Side-chain swaps in a minibinder against a DUF7693 protein

The target is the DUF7693 domain-containing protein from Acaryochloris thomasi RCC1774.

Target sequence: MKSILKSLLLTQWQKSQKFSSERPDFNDPTLYSDTDLQHSHCQVGPREVAEVLRKMISGEKNAQAVFDTFFLSCVSGDLFDFTIDDYKISLFIDDPGTFDYIESVTIEGRRAAYGDWKVDPEFLLSEEEQNQFQMLLENL

Starting binder sequence: SRARRERIREIEQQLRENHRAFKEKRKAGRQRYQALRQQGVNDPAIDEQVDQLHEAMTEAYQAFRAERERLLALLAEAAQ

Structure prediction before any mutation:
């Protein structure tokens, strides 16, 4: 039932075709305070998430789509669900086949979402790592 | 039917508008964060403004998610 609704929504969203025109460069280490990277009120911190993404990039961990959906078929406003080993991750999609941000992460009952982080986890990755992440998502 | 298709189209437009509005707030929030941290790191006055910004972004995200879930439920009903 849920996958059928997602399939219908995916088709109906295809008209949203604008790419995100700008992505601020948050890779500058002088822009991050140690206190901003703490996760005092969430169970999964941004550093843990970034490290999981790095392990997907290196091949140490394996990624799989959770539903019968493809990352490249997602349109703006979709959530794309996938796993990196035991980590369950939801992404928002900005343009068709382009990830926007990590919406939530769940690992063995621990959960964190966008509103729990002062710094988005994906911005702890270098620009090259973000590009590699996008390229690997395109194979899901 | 034409009425069903028109209702679906209306809901889809609202979903796009809701997403666009949050995307603009997220972009503004990122720019504000960057500007604040350019003014100071480990500065208590700036830290307070970062905390206020984070609270505002959390509220915006919760509003966005609630409206999205409402619209998706309406879309499922319309698609029956």
């Amino acid at each position: 039932m849920k996958s059928i609704l997602k399939s219908l929504l995916l088709t109906q969203w295809q008209k949203s075709q604008k790419f995100s025109s700008e992505r601020p460069d948050f890779n500058d280490p002088t822009l991050y305070s140690d206190t901003d990277l703490q996760h005092s009120h969430c169970q999964v911190g941004p550093r843990e998430v970034a490290e999981v993404l790095r392990k997907m990039i290196s091949g140490e961990k394996n990624a799989q789509a959770v539903f019968d959906t493809f990352f490249l078929s997602c349109v703006s406003g979709d959530l794309f669900d996938f796993t990196i080993d035991d980590y369950k991750i939801s992404l928002f999609i900005d343009d068709p086949g382009t990830f926007d941000y990590i919406e939530s992460v769940t690992i063995e009952g621990r959960r964190a979402a966008y509103g729990d982080w002062k710094v988005d986890p994906e911005f702890l990755l270098s620009e090259e790592e973000q590009n590699q992440f996008q390229m690997l998502l395109e194979n899901l | 039917s034409r009425a069903r298709r028109e209702r679906i189209r209306e809901i889809e437009q609202q979903l796009r508008e809701n997403h666009r509005a949050f995307k603009e707030k997220r972009k503004a929030g990122r720019q504000r964060y960057q500007a604040l941290r350019q003014q100071g790191v480990n500065d208590p006055a700036i830290d307070e403004q970062v905390d206020q910004l984070h609270e505002a972004m959390t509220e915006a995200y919760q509003a966005f998610r609630a409206e999205r879930e409402r619209l998706l439920a309406l879309l499922a009903e319309a698609a029956q």

Every structure and every change in binding described here comes from prediction, with nothing measured.

1. Is the R26Y variant worse at binding the target than the starting design, the first baseline? Prediction: yes, it is worse. In binder helix 1, R26 forms salt bridges with target D100, D120 and E122 and lies against target Y101 and Y114. The tyrosine variant cannot be placed reliably, which suggests that this acidic patch needs a positive partner. R26 stays.

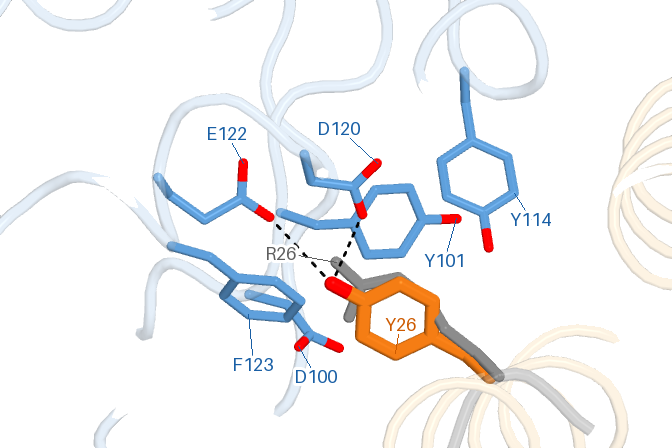
R26Y, with the old side chain in gray, the new one in orange and target residues, including D100, Y114, D120 and E122, in blue. The close-ups each come from a single predicted structure, whose polar contacts are dashed; the text counts only contacts that most of the models share.

2. Does T58R compromise recognition of the target? Prediction: no, recognition improves. In binder helix 2, T58 touches target G115 and hydrogen-bonds to its backbone. Arginine keeps the touch without the bond, so the contacts do not explain the gain. T58R joins the baseline.

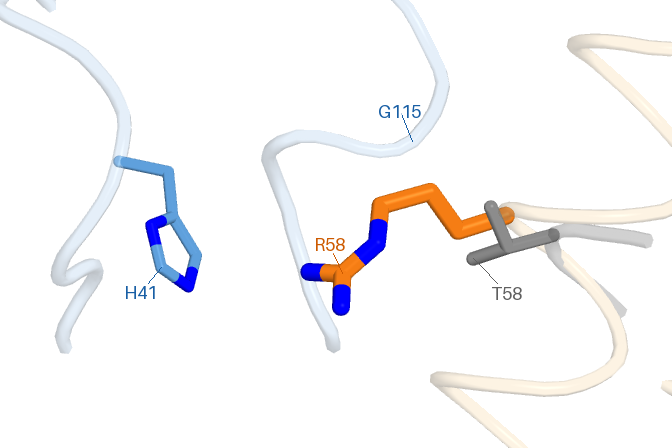
T58R beside target H41 and G115.

3. Where does E6R belong: stronger binder, weaker binder or no change? Prediction: no change. Neither side chain at this helix 1 position holds a steady contact with the target, which probably explains why reversing the charge matters so little. The swap is not kept.

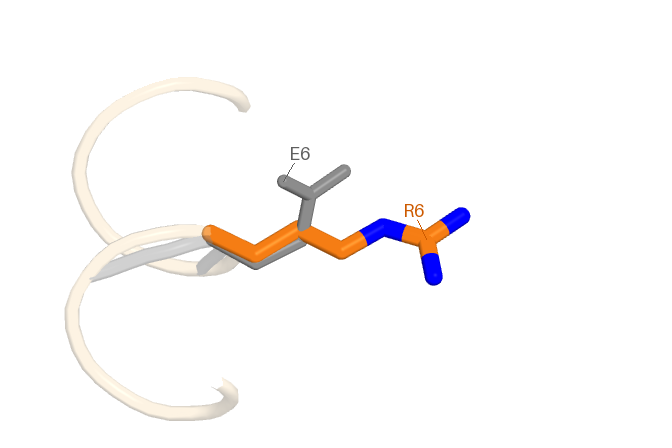
E6R, with the old binder laid onto the new pose and no target residue near enough to draw.

4. Does Q34I make this a better or a worse binder? Prediction: neither; it stays comparable. Binder Q34, in helix 1, only grazes target P24, whereas isoleucine rests against target F26 and L31. The added hydrophobic contact brings no evident benefit, and the baseline keeps Q34.

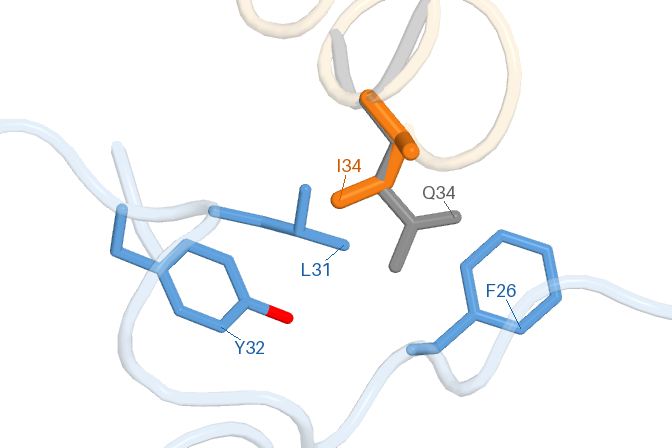
Q34I near target F26, L31 and Y32, with the old binder laid onto the new pose.

5. Is the variant with R9L, Y33M and D51G worse at binding than the baseline? Prediction: yes, it is worse. Binder Y33, in helix 1, sits against target Y32, D36 and V119 and hydrogen-bonds to D36, while methionine merely brushes target K118. In helix 2, D51G removes a salt bridge to that lysine. Binder position 9 has no steady contact either way. The pose shifts, plausibly from the losses at 33 and 51, but no swap is tested alone. None is kept.

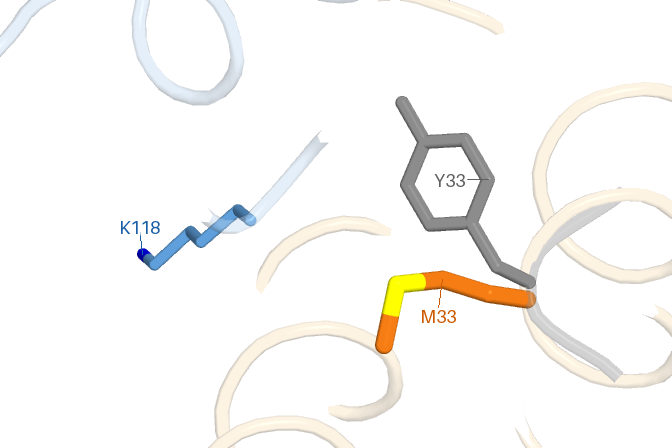
Y33M near target K118, with the old binder laid onto the new pose.

6. Does H54V compromise recognition of the target? Prediction: yes, recognition is compromised. Binder H54, in helix 2, hydrogen-bonds to the backbone of target G115 and W117 and leans on W117 and K118. Valine retains only the K118 contact. Its short, nonpolar side chain cannot form those bonds, a likely reason for the decline. H54 stays.

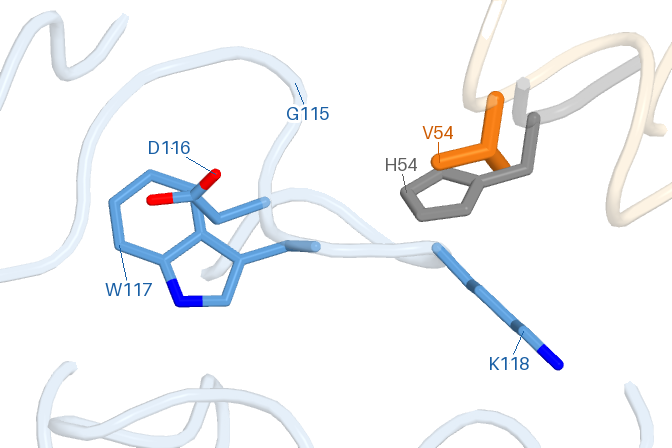
H54V beside target G115, D116, W117 and K118.

7. Which bin fits R30L: stronger binder, weaker binder or no change? Prediction: no change. At this helix 1 position, arginine and leucine both lie against target F123, so a nonpolar contact seems sufficient in this baseline. Binder R26 also gains bonds to target Y114, D120 and E122, without a net benefit. R30 stays.

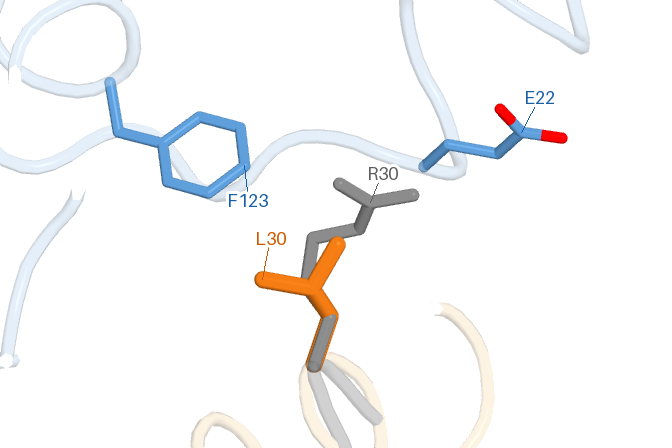
R30L beside target E22 and F123.

8. Does R65W turn this into a better or a worse binder? Prediction: a far better binder. In helix 2, binder R65 touches target F92 and forms a salt bridge with E103. Tryptophan covers target L79, F92 and E103 and hydrogen-bonds to Y101 and E103. Its broad ring and polar NH appear to suit a hydrophobic patch with a polar rim. Among other adjustments, binder R30 gains contact with target F26, and binder R58 leaves target G115. R65W joins the baseline.

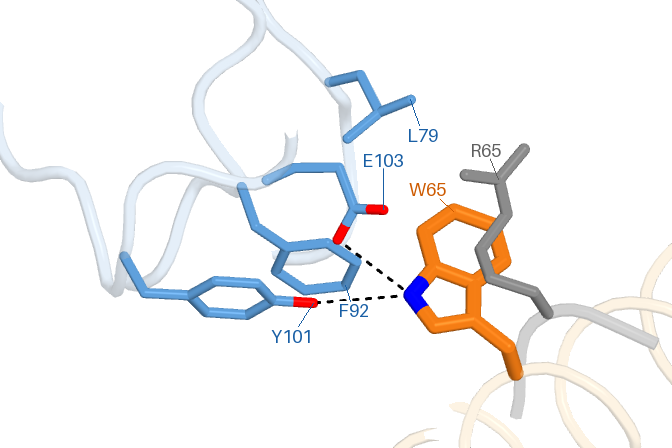
R65W among target L79, F92, Y101 and E103.

9. Is the variant with R5Q, R30Q and W65A worse at binding than the baseline? Prediction: yes, far worse. Alanine loses all the contacts of binder W65, and the pose shifts. In helix 1, binder Q30 keeps target F123 but loses F26, while position 5 has no steady contact before or after. Removing the tryptophan is the likeliest cause, although this combination cannot prove it. The baseline stands.

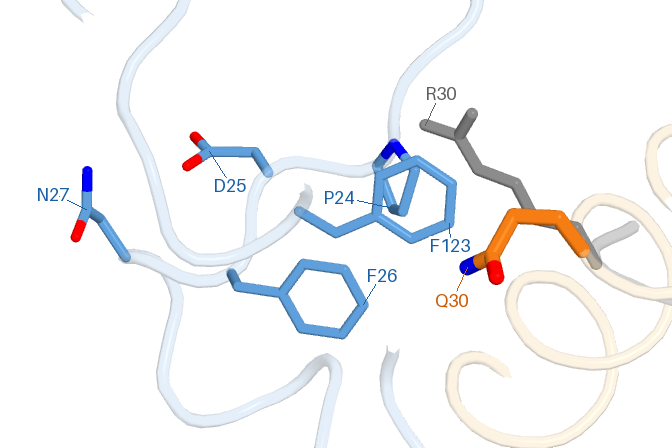
R30Q near target P24, F26 and F123.

10. Does Y61F compromise recognition of the target? Prediction: yes, severely. Binder Y61, in helix 2, hydrogen-bonds to target E103 and nestles against E103, Y114 and G115. Phenylalanine touches target Y101 and Y114 but has no hydroxyl to make the bond. Binder W65 also loses its hydrogen bonds to target Y101 and E103, suggesting that the hydroxyl helps organize the neighboring contacts. Y61 stays.

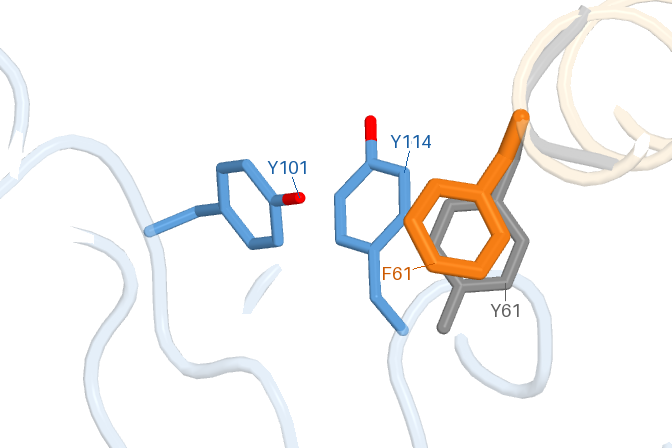
Y61F beside target Y101 and Y114, with the old binder laid onto the new pose.

11. Is Y61N a case of stronger binding, weaker binding or no change? Prediction: much weaker binding. Asparagine touches target Y114 and bonds to its backbone, but gives up the tyrosine's contacts with target E103 and G115. Binder W65 again loses its hydrogen bonds. Together with Y61F, this suggests that the position needs a polar group held at tyrosine's reach. The swap is dropped.

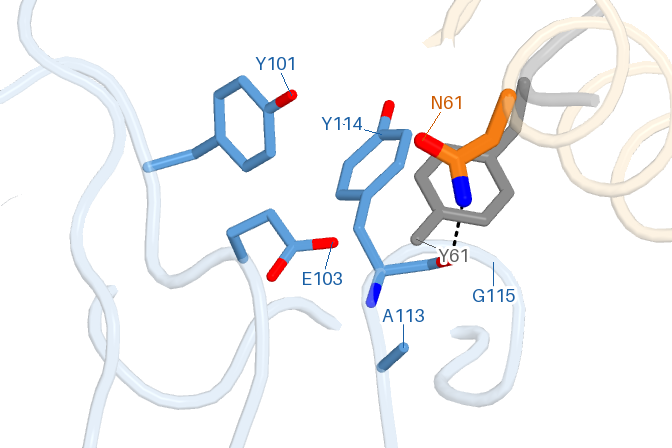
Y61N near target Y101, E103, Y114 and G115.

12. With W65 now in the baseline, does R30L make a better or a worse binder? Prediction: a worse binder. Binder R30 here lies against target F26 and F123, and leucine trades F26 for P24. Binder H19 and K23 also lose contacts with target D100, although hydrogen bonds form elsewhere. The same swap is neutral in variant 7, where there is no F26 contact to lose, so its cost seems to depend on the surrounding interface. R30 stays.

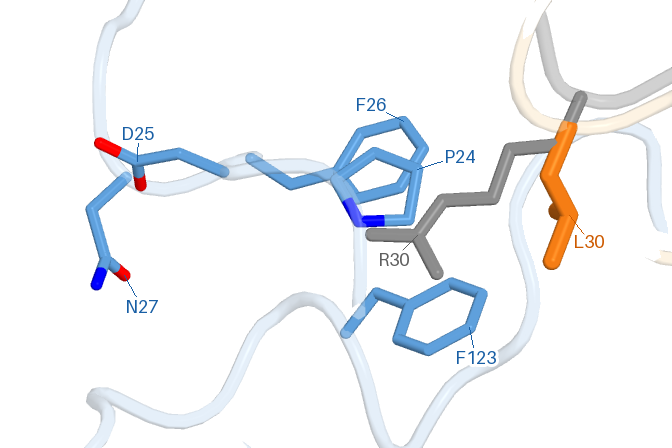
R30L near target P24, F26 and F123.

13. Is the variant with E12D, R26K and V50Y worse at binding than the baseline? Prediction: yes, far worse. In the baseline, binder E12 in helix 1 has no steady contact, V50 in helix 2 skims target D36 and K118, and binder R26 pairs with target D100 while resting on Y101 and Y114. The variant has no dependable pose. Lysine may be a poor substitute for arginine's flat charged group, or tyrosine may crowd the interface; the effects cannot be separated. None of the swaps is kept.

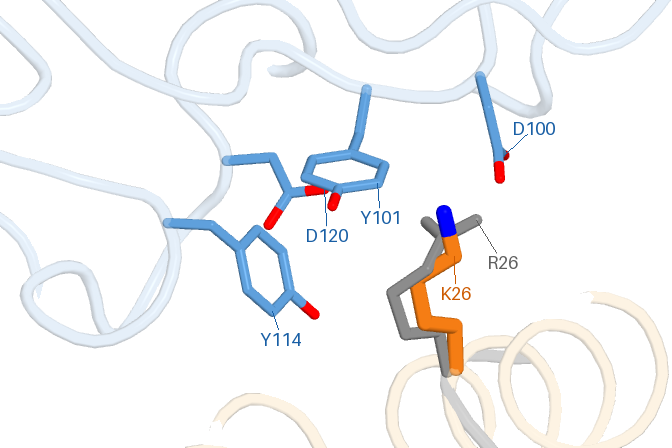
R26K near target D100, Y101, Y114 and D120, with the variant laid onto the earlier design's pose.

14. Do H19R, K27R and D47E together compromise recognition of the target? Prediction: no, recognition improves. In helix 1, binder H19 touches target F92 and D94 and hydrogen-bonds to D100. Arginine instead runs along target S76, G77 and F92 and forms a salt bridge with D94. Binder position 27 remains without steady contact, while position 47 in helix 2 goes from grazing target T35 to placing a negative charge near target D36. The new salt bridge may outweigh that repulsion, but no swap can be credited alone. All three join the baseline.

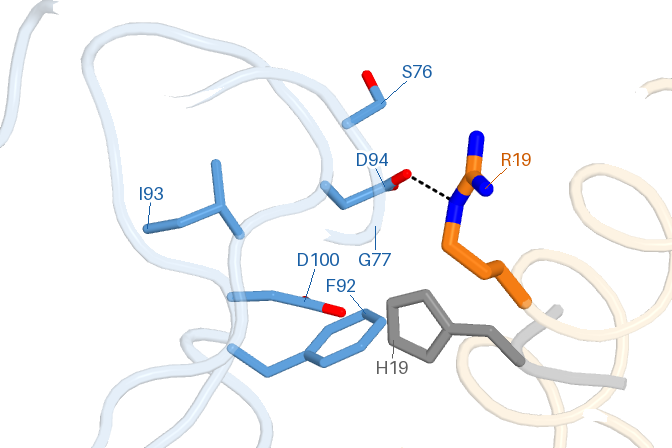
H19R among target S76, G77, F92, D94 and D100.

15. Where does the combination of R27V, Q38N and F64L belong: stronger binder, weaker binder or no change? Prediction: a much weaker binder. In helix 2, leucine loses the contact that binder F64 makes with target F92. In helix 1, position 27 still has no steady partner and position 38 still only brushes target L31. Target E103 also loses its packing with binder Y61 and its hydrogen bond with binder W65. The missing aromatic ring is a plausible cause, though not an isolated one. The baseline stands.

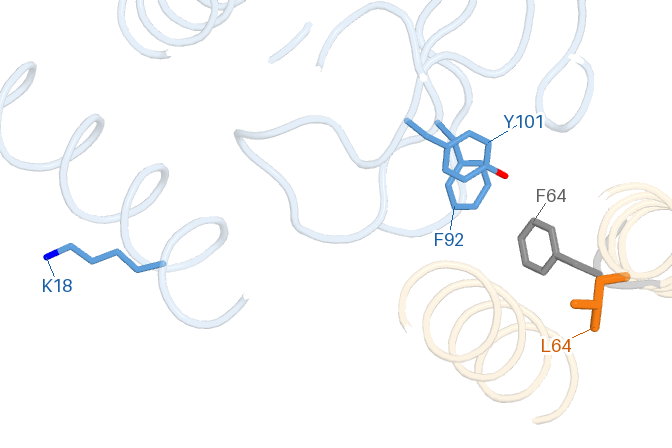
F64L near target K18, F92 and Y101.

16. Do K23R, Q34E and Y61R make a better or a worse binder? Prediction: a far worse binder. In the baseline, binder K23 in helix 1 forms salt bridges with target D94, D95 and D100, binder Q34 touches target P24, and binder Y61 bonds to target E103. No trustworthy placement emerges for the variant. The other swaps at 61 make Y61R a suspect, but its companions may contribute. None is kept.

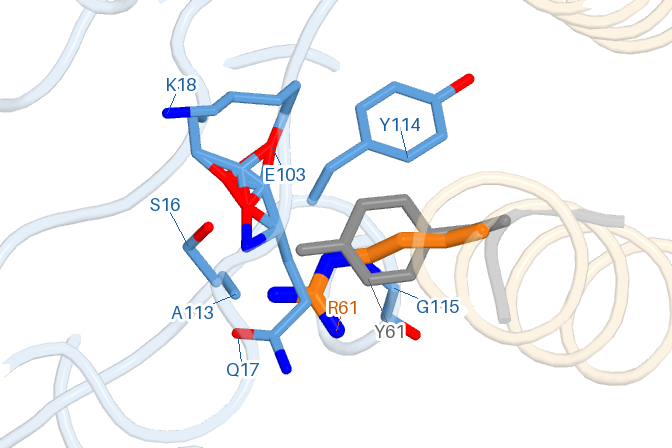
Y61R near target E103, Y114 and G115, with the variant laid onto the earlier design's pose.

17. Is the W65L variant worse at binding than the baseline? Prediction: yes, far worse. Binder W65 covers target L79, F92 and E103 and hydrogen-bonds to E103, whereas leucine makes no lasting contact. Hydrophobic character apparently achieves little here without the size to span the patch. W65 stays.

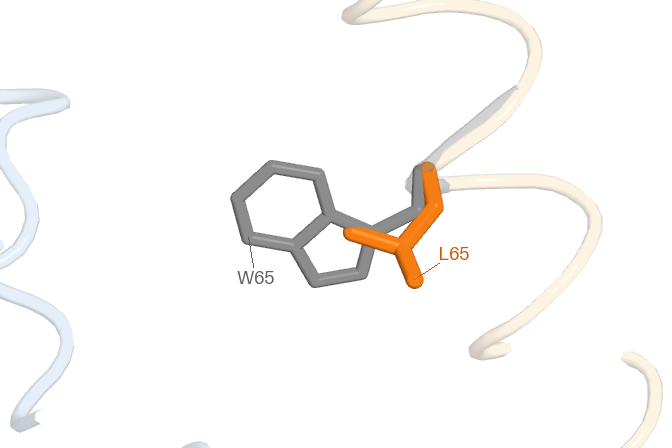
W65L, with the old binder laid onto the new pose and no target residue near enough to draw.

18. Does R68Y compromise recognition of the target? Prediction: no, recognition is essentially unaffected. At this helix 2 position, both side chains hydrogen-bond to the backbone of target G77. Tyrosine gives up arginine's contact with target F92, which therefore seems dispensable. The baseline keeps R68.

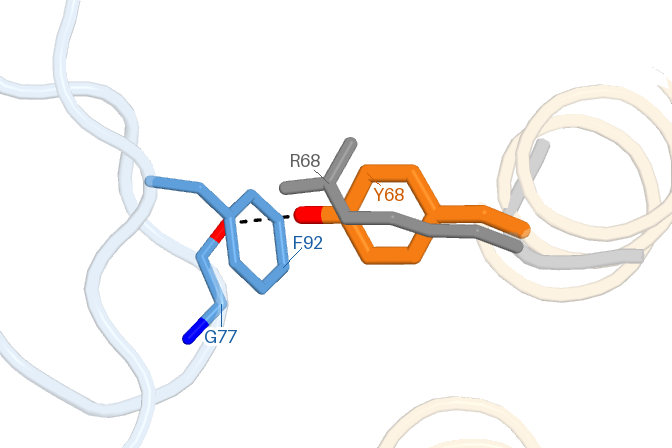
R68Y beside target G77 and F92.

19. Which bin fits W65F: stronger binder, weaker binder or no change? Prediction: a much weaker binder. Phenylalanine still meets target L79 and E103 but loses the F92 contact and the hydrogen bond to E103. An aromatic ring alone seems insufficient; tryptophan's larger surface, its NH or both probably matter. The swap is dropped.

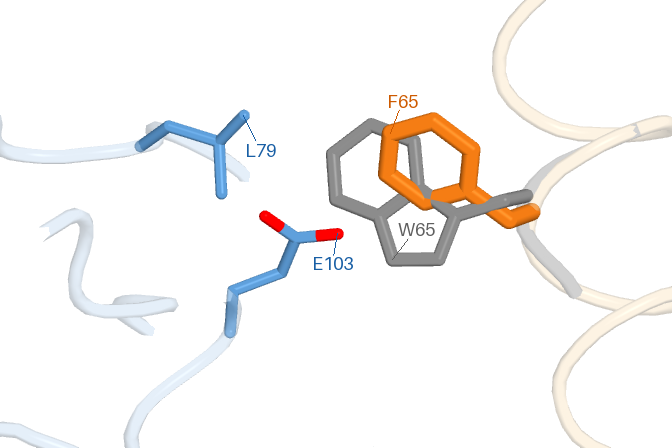
W65F beside target L79 and E103, with the old binder laid onto the new pose.

The best design overall is variant 14, which carries H19R, K27R, D47E, T58R and R65W. It is predicted to bind far better than the starting design, and its interface is modelled with confidence.

Final binder sequence: SRARRERIREIEQQLRENRRAFKEKRRAGRQRYQALRQQGVNDPAIEEQVDQLHEAMREAYQAFWAERERLLALLAEAAQ

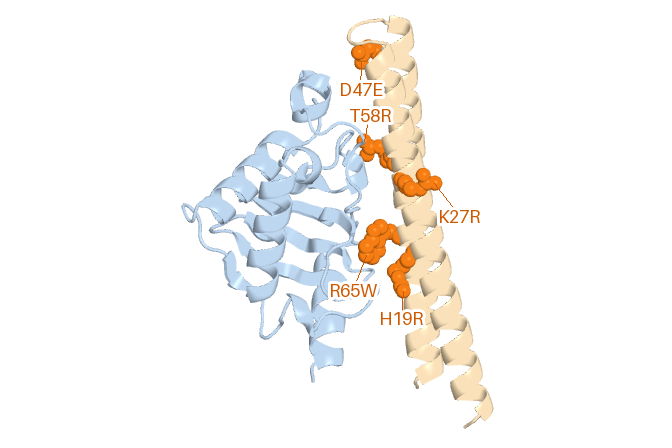
The final complex, with the target in pale blue, the binder in pale orange and the side chains that differ from the start as orange spheres.

Against this target, the predictions most clearly favor an aromatic cluster on binder helix 2. Tryptophan at 65 spans target L79, F92 and E103, and tyrosine at 61 offers its hydroxyl to target E103. Phenylalanine at 64 probably supports them against target F92. The same helix does better with histidine at 54, which bonds to the target backbone, and with arginine at 58, for reasons the contacts leave open.

On helix 1, the predictions favor positive side chains facing target D94, D95 and D100: arginine at 26 and, on the evidence of combined swaps only, arginine at 19 and lysine at 23. Arginine at 30 is preferred to leucine once W65 is present. Binder Y33 and D51, paired with target D36 and K118 respectively, also look worth keeping, though neither is tested alone.

The predictions argue against smaller side chains at binder position 65, losing the tyrosine at 61, and replacing the arginine at 26 or the hydrogen-bonding side chain at 54. They show no gain from reversing the charge at 6, adding hydrophobic contact at 34 or placing tyrosine at 68.